Scientist: The target is a DUF2267 domain-containing protein from Chloroflexota, possibly just one domain of it.

Its sequence is: MSRVIHVDNPGKRRNQARRSIAEILRFLGRKSQIDEEARDMAAMLVFLLHEIKGTIDESAAAWEKRGYWMKVERFVRDWEWIPELAANIDDVIRHQAWDLLPELLADLSPHFDDIQIKTMTRKPSDWRGAYHKLMTEPPAAVPH

The starting nanobody is: EVQLVESGGGLVQAGGSLRLSCVASGIIDESKGMAWYRQPPGNERDWVATITRMFTLYADSVKGRFTVSRDNAKNTLYLQMNSLEPEDTATYYCWDYANKIWGQGTLVTVSS

Structure prediction before any mutation:
Amino acid sequence: MSRVIHVDNPGKRRNQARRSIAEILRFLGRKSQIDEEARDMAAMLVFLLHEIKGTIDESAAAWEKRGYWMKVERFVRDWEWIPELAANIDDVIRHQAWDLLPELLADLSPHFDDIQIKTMTRKPSDWRGAYHKLMTEPPAAVPH
Amino acid sequence: EVQLVESGGGLVQAGGSLRLSCVASGIIDESKGMAWYRQPPGNERDWVATITRMFTLYADSVKGRFTVSRDNAKNTLYLQMNSLEPEDTATYYCWDYANKIWGQGTLVTVSS
Repeated sequence: MSRVIHVDNPGKRRNQARRSIAEILRFLGRKSQIDEEARDMAAMLVFLLHEIKGTIDESAAAWEKRGYWMKVERFVRDWEWIPELAANIDDVIRHQAWDLLPELLADLSPHFDDIQIKTMTRKPSDWRGAYHKLMTEPPAAVPH
Repeated sequence: EVQLVESGGGLVQAGGSLRLSCVASGIIDESKGMAWYRQPPGNERDWVATITRMFTLYADSVKGRFTVSRDNAKNTLYLQMNSLEPEDTATYYCWDYANKIWGQGTLVTVSS
């Protein structure tokens, strides 16, 4: 039944997006300034945060259909920080307010302290063009 | 309850060096990080440098001349300022992202 269209593992997609954010933050740690690549990385962070939010909504919806209300409430609360932070980073990028980005990165990074990276698996092609893509798309959903 | 106290400011000639310190009293969340800002006379407060566990970033105007560092055991943030220019004249403030507090500032004057 679901084998042919098996893209329904939101937990796996969420873990991959979290890994990508953790690696990007580590690459940013090798930089000393907000250069053109860092701007692509910042834009990619916005896309990855939205991807994580989408996977959370998918998991919550599936559990709600099965009556797992307490699990949903606890789960959703663990991730409620994402929409506002993603919107704030998006806003900084769209307004070219790069001097405000370090504060938002400082807010973001503790959420990924649990991820240990032995070998880097993401590379420049993973974020190249993300700034341009973001600037040509409408702003993401308003934070709740 | 957390307080930040900057020190190390003073008068220095262009080309000189100074090292600023910011000592935190109380509980600091190391995961959020800290920053240096500066306010030139008659101007707004400008970002200088940020250090977190994950990254260290500098404003373009101080690139290669300033180095931020942190000694977590001493709850102290440092700013090493080399090759100082008259344009670096400002009151320097430290900022703690977690508690959202400023220090009182330390004045740096760079004379030609």

Where is the site?

Colleague: Numbering each chain sequentially, without an antibody scheme, it spans the target's helical residues L25, L28, G29, D99, P102, E103, L105, A106, D107 and S109, plus loop residues K31 to I34 and D113. All structures and outcomes here are a model's predictions, plausible but never measured.

Scientist: What does K32F do, in the nanobody's CDR1? The lysine forms a salt bridge with the target's D107 and rests against P110.

Colleague: Predicted affinity is far lower, and no reliable pose emerges. Phenylalanine cannot pair with a carboxylate, so losing the charge is the likely cause.

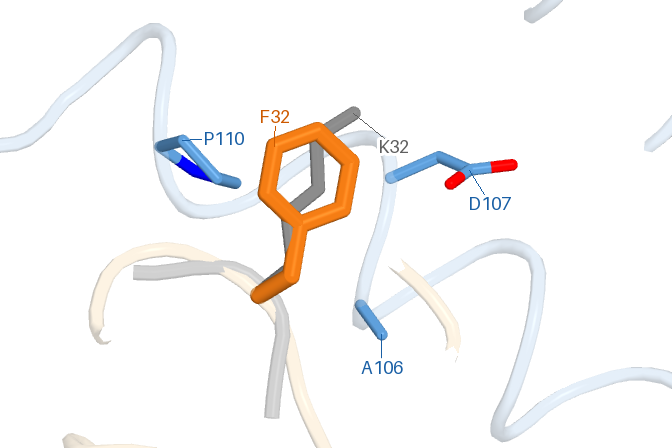
K32F is overlaid on the starting pose near A106, D107 and P110, with the old side chain gray, the new orange and target residues blue. Only one of the repeated predictions is pictured each time, with dashes for its possible hydrogen bonds; the text counts only contacts that most of the models share.

Scientist: And T56N+K100Y? T56 in CDR2 grazes the target's K31 and S32, while K100 in CDR3 pairs with its E103.

Colleague: The pair is predicted to diminish binding sharply, leaving the placement uncertain. Tyrosine forfeits the salt bridge, but either replacement could be responsible.

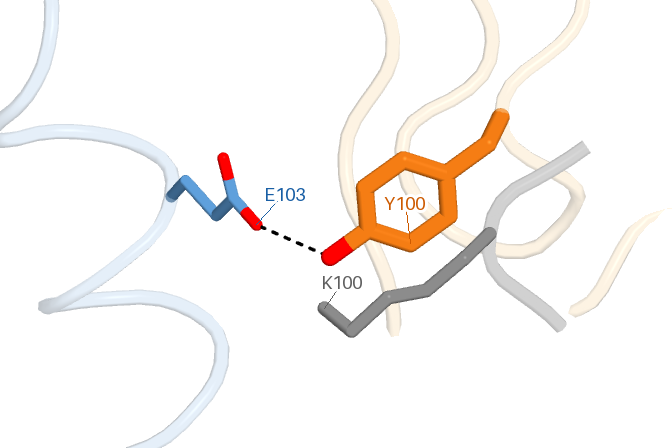
K100Y is shown beside the target's E103.

Scientist: What about S31D+K32Y? Both original residues lie against the target's P110, and K32 pairs with D107.

Colleague: Predicted affinity decreases steeply, with no dependable pose. Removing a positive charge and adding a negative one probably suits the target's nearby D107 and D113 poorly.

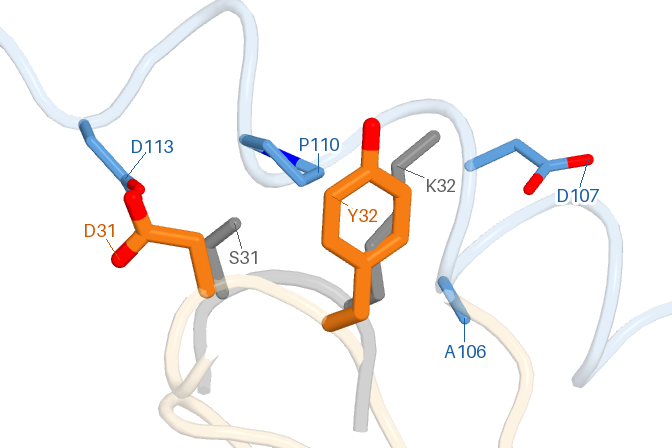
S31D+K32Y is overlaid on the starting pose near the target's A106, D107, P110 and D113.

Scientist: How does F55Y+L57F fare in CDR2? F55 contacts the target's L105, and L57 its K31 to Q33 loop.

Colleague: It scores far below the incumbent, still the starting design, and cannot be placed confidently. The added hydroxyl or the added bulk might fit badly, but this round cannot separate them.

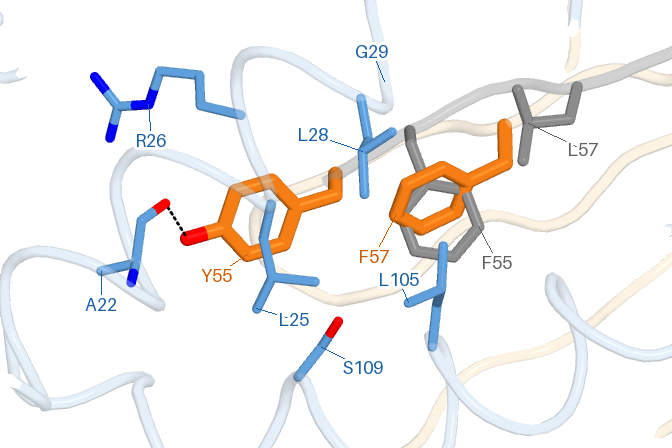
F55Y+L57F is shown with the target's A22, L25, R26, L28, G29, L105 and S109.

Scientist: What if L57Y alone replaces the leucine against that loop?

Colleague: It is predicted to be strongly deleterious, and the pose is unresolved. A large ring with a polar tip may be hard to accommodate there.

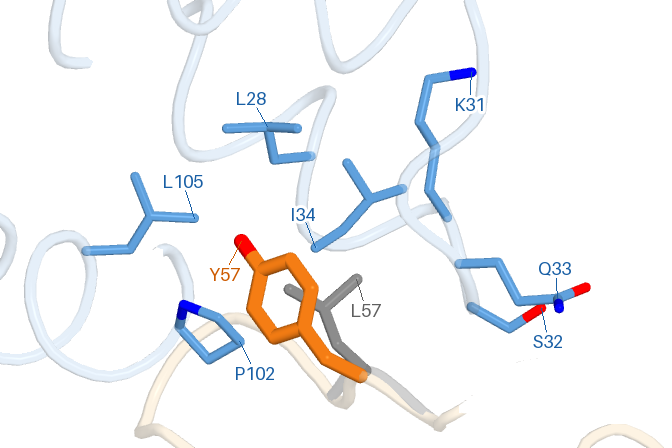
L57Y is overlaid on the starting pose near the target's L28, K31 to I34, P102 and L105.

Scientist: And Y58Q? This CDR2 tyrosine leans on the target's S32, and their backbones share a hydrogen bond.

Colleague: Predicted affinity is lower. Glutamine keeps the backbone bond but loses the packing, which suggests a ring is useful here.

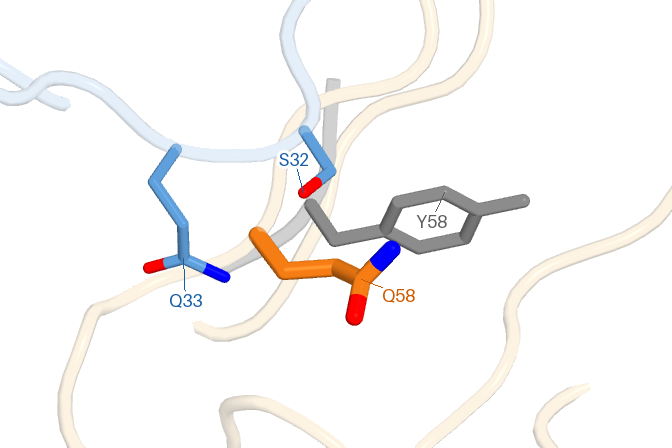
Y58Q is shown with the target's S32 and Q33.

Scientist: What about K32L+Y97L? K32 has its D107 salt bridge, and Y97 in CDR3 covers the target's E103 and A106.

Colleague: Predicted affinity decreases greatly, without a trustworthy pose. Every variant lacking K32 has fared this way, so the lost bridge is a suspect, though Y97L's share is unknown.

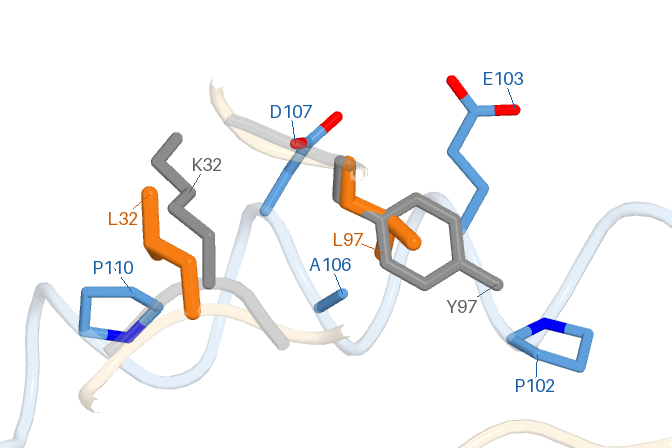
K32L+Y97L is overlaid on the starting pose near the target's P102, E103, A106, D107 and P110.

Scientist: And T52L, where a CDR2 threonine just brushes the target's A106?

Colleague: It scores well below the incumbent, and its position on the target is unclear. A light contact need not mean spare room, and leucine may crowd the helix.

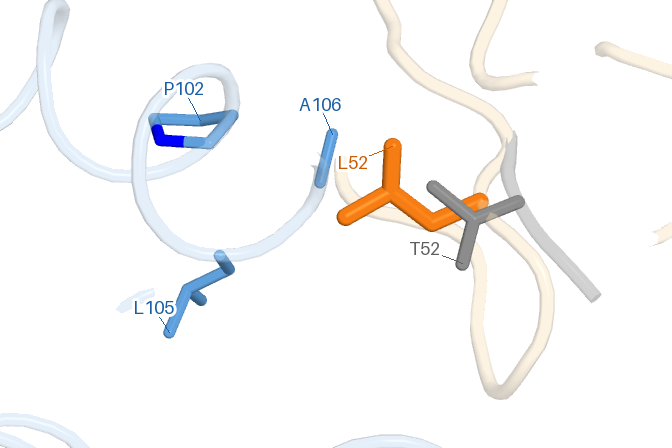
T52L is overlaid on the starting pose near the target's P102, L105 and A106.

Scientist: Back at the leucine touching the target's K31 to Q33, what does L57K do?

Colleague: It is predicted to diminish binding severely, and no convincing pose forms. The target's L28, I34 and L105 are close, so a charge probably lands in greasy surroundings.

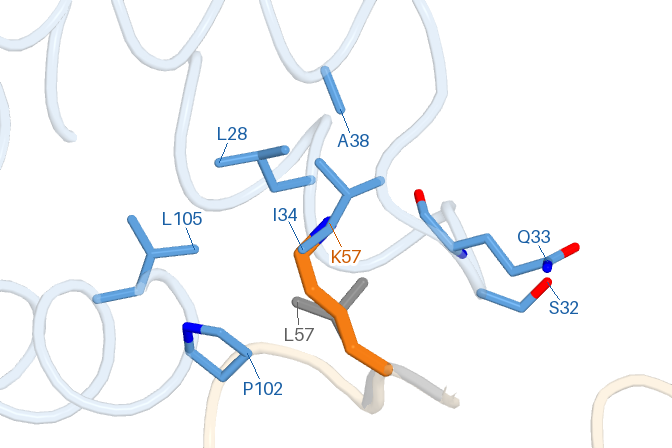
L57K is overlaid on the starting pose near the target's L28, S32 to I34, A38, P102 and L105.

Scientist: And L57R, at the same loop contact?

Colleague: Predicted affinity is again much lower, with the pose in doubt. Arginine, like lysine, would likely be costly to strip of water there.

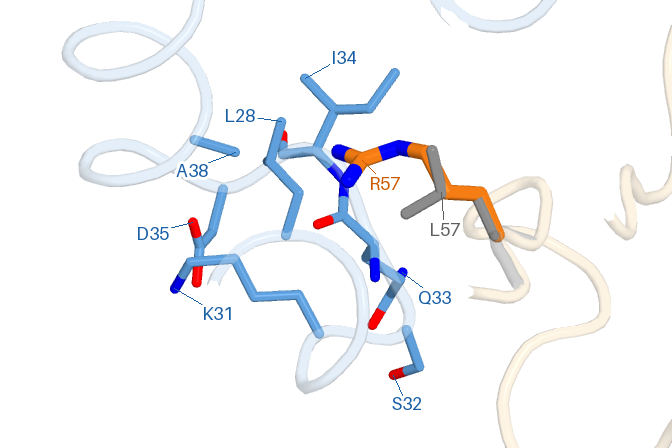
L57R is overlaid on the starting pose near the target's L28, K31 to D35 and A38.

Scientist: How about S31Y+Y58H? S31 touches the target's P110, and Y58 has its packing and backbone bond with S32.

Colleague: The pair is predicted to boost binding and becomes the incumbent. Y31 reaches the target's A106 as well as P110. H58 keeps the backbone pairing, adds a hydrogen bond to S32's backbone, and bonds to Q33 through its own backbone.

Elsewhere, the nanobody's Y37 gains packing and a hydrogen bond with D99, and F55 reaches L28, while W47 leaves P102 and K63 loses its hydrogen bond to Q33. Closer loop pairing and broader packing may both help, but neither replacement can be credited alone.

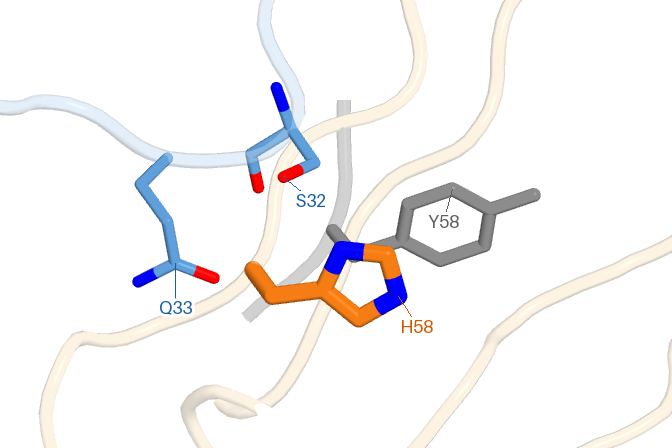
Y58H is shown with the target's S32 and Q33.

Scientist: On that design, what does L57F do? The leucine now contacts the target's K31 to I34 and P102.

Colleague: Predicted affinity increases, so it is carried forward. The ring gives up S32 but reaches L105, although the nanobody's K100 loses its bridge to E103. Phenylalanine probably fills this hydrophobic space without burying a polar group. Its earlier showing with F55Y could reflect that partner or the different background.

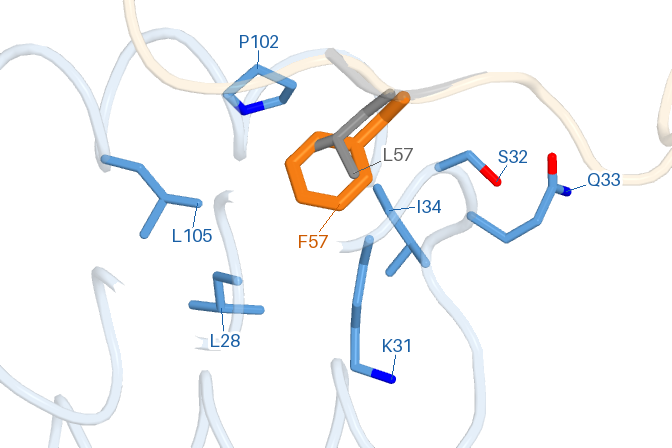
L57F is shown with the target's L28, K31 to I34, P102 and L105.

Scientist: And Y97H? Here the tyrosine hydrogen-bonds to the backbone of the target's D99 and lies against E103.

Colleague: It is predicted to be neutral, and the incumbent stays. Histidine hydrogen-bonds to E103 instead, and the nanobody's F55 picks up S109. Gains and losses may roughly cancel.

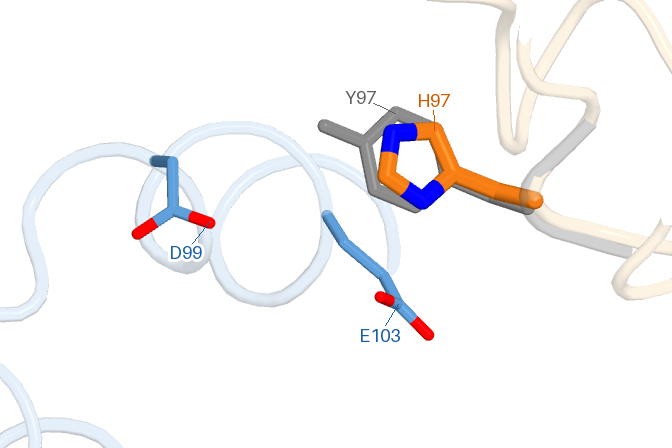
Y97H is shown with the target's D99 and E103.

Scientist: What about T50V, at the CDR2 threonine resting on the target's P102?

Colleague: Predicted affinity is far lower, even though valine keeps P102 and adds D99. The contacts don't explain it. Since the two residues have similar shapes, the hydroxyl may matter.

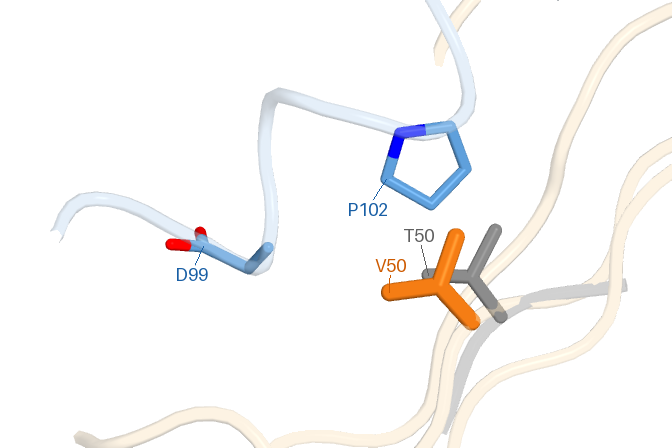
T50V is shown with the target's D99 and P102.

Scientist: And Y97V, replacing the tyrosine that engages the target's D99 backbone and E103?

Colleague: It is predicted to be beneficial and joins the incumbent. Valine still touches E103 without the hydrogen bond, and the nanobody's F55 gains S109. A compact side chain may let the surfaces settle together, but histidine brought the same S109 contact without benefit, so that cannot be the whole reason.

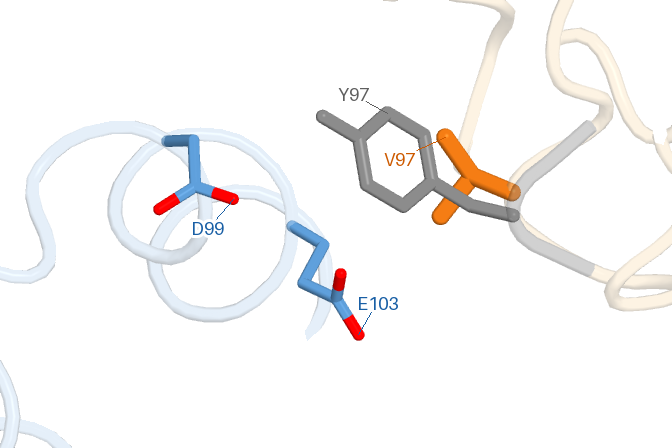
Y97V is shown with the target's D99 and E103.

Scientist: What does F55L do? The ring now spans the target's L25, L28, G29, L105, A106 and S109.

Colleague: It scores below the incumbent. Leucine retains only L28 and L105, and the nanobody's F57 loses L105. It seems too small to bridge the two helices as fully.

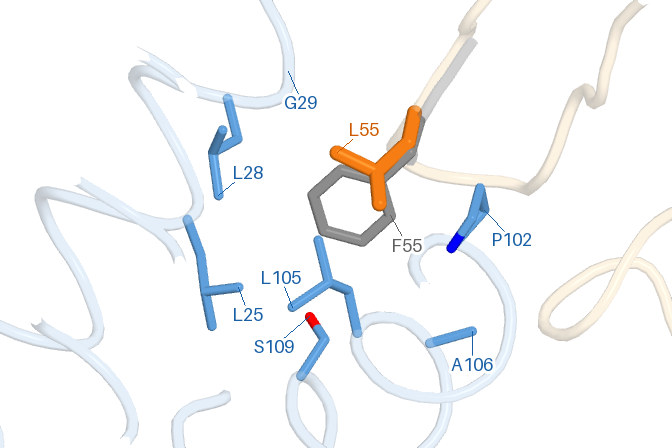
F55L is shown with the target's L25, L28, G29, P102, L105, A106 and S109.

Scientist: And T56E, where threonine skims the target's K31 and S32?

Colleague: Predicted affinity is essentially unchanged, so T56 stays. Glutamate is just as peripheral and forms no salt bridge with K31, while the nanobody's F55 loses S109. This side chain probably faces mostly water.

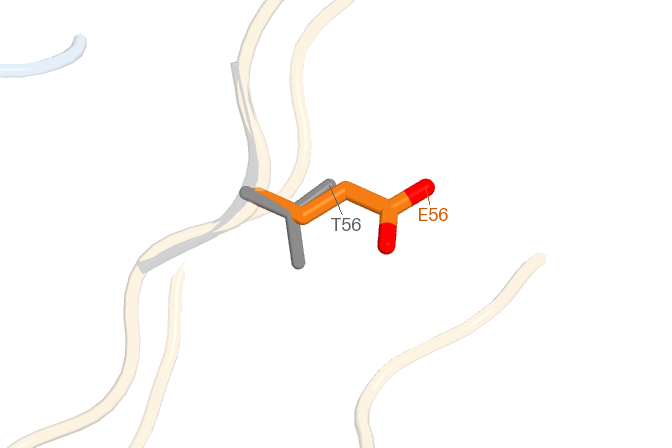
T56E is shown with no target residue close enough to draw.

Scientist: How does T50I fare, at the threonine on the target's P102?

Colleague: It is predicted to be highly deleterious. Isoleucine keeps P102, but the nanobody's Y37, W47 and T52 lose packing on D99, I34 and P102, respectively. Bulk may contribute, though the missing hydroxyl is what it shares with valine.

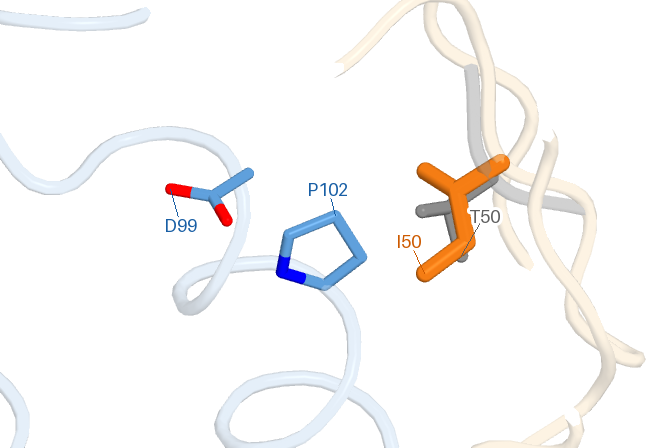
T50I is shown with the target's D99 and P102.

Scientist: Which design is best overall?

Colleague: The one carrying S31Y+L57F+Y58H+Y97V. Its predicted affinity is far higher than the starting design's, and its interface is modelled confidently.

Its sequence is: EVQLVESGGGLVQAGGSLRLSCVASGIIDEYKGMAWYRQPPGNERDWVATITRMFTFHADSVKGRFTVSRDNAKNTLYLQMNSLEPEDTATYYCWDVANKIWGQGTLVTVSS

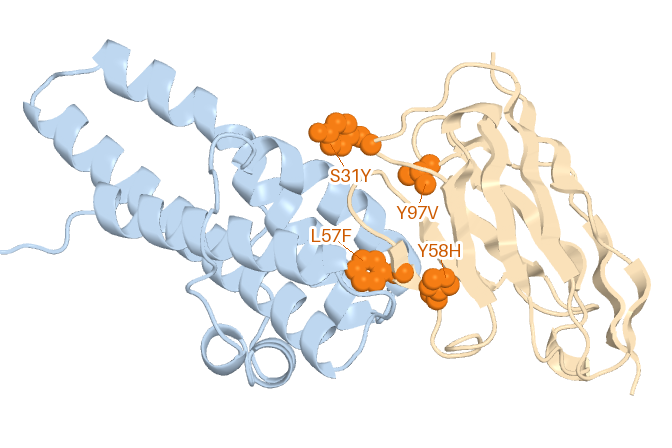
The final complex has the target pale blue, the nanobody pale orange and the changed side chains as orange spheres.

Scientist: So what does this target want from a binder?

Colleague: The predictions favor a hydrophobic center with polar contacts around it. The nanobody's F55 and F57 supply nonpolar rings over the target's L28 and L105, and H58 hydrogen-bonds along the S32 and Q33 loop. Threonines at nanobody positions 50 and 52 sit against P102, and compact V97 meets E103.

Around these, the nanobody's K32 pairs with D107, and K100 with E103, though that bridge comes and goes. In the framework, Y37 and W47 cover D99, and K63 touches Q33. Y31 arrives with H58 but makes no clear contact in the final model, so its value is uncertain.

On the nanobody, the predictions argue against losing the charge at 32, putting a charge or tyrosine at 57, shrinking 55, placing glutamine at 58, or swapping the threonines at 50 and 52 for aliphatic side chains.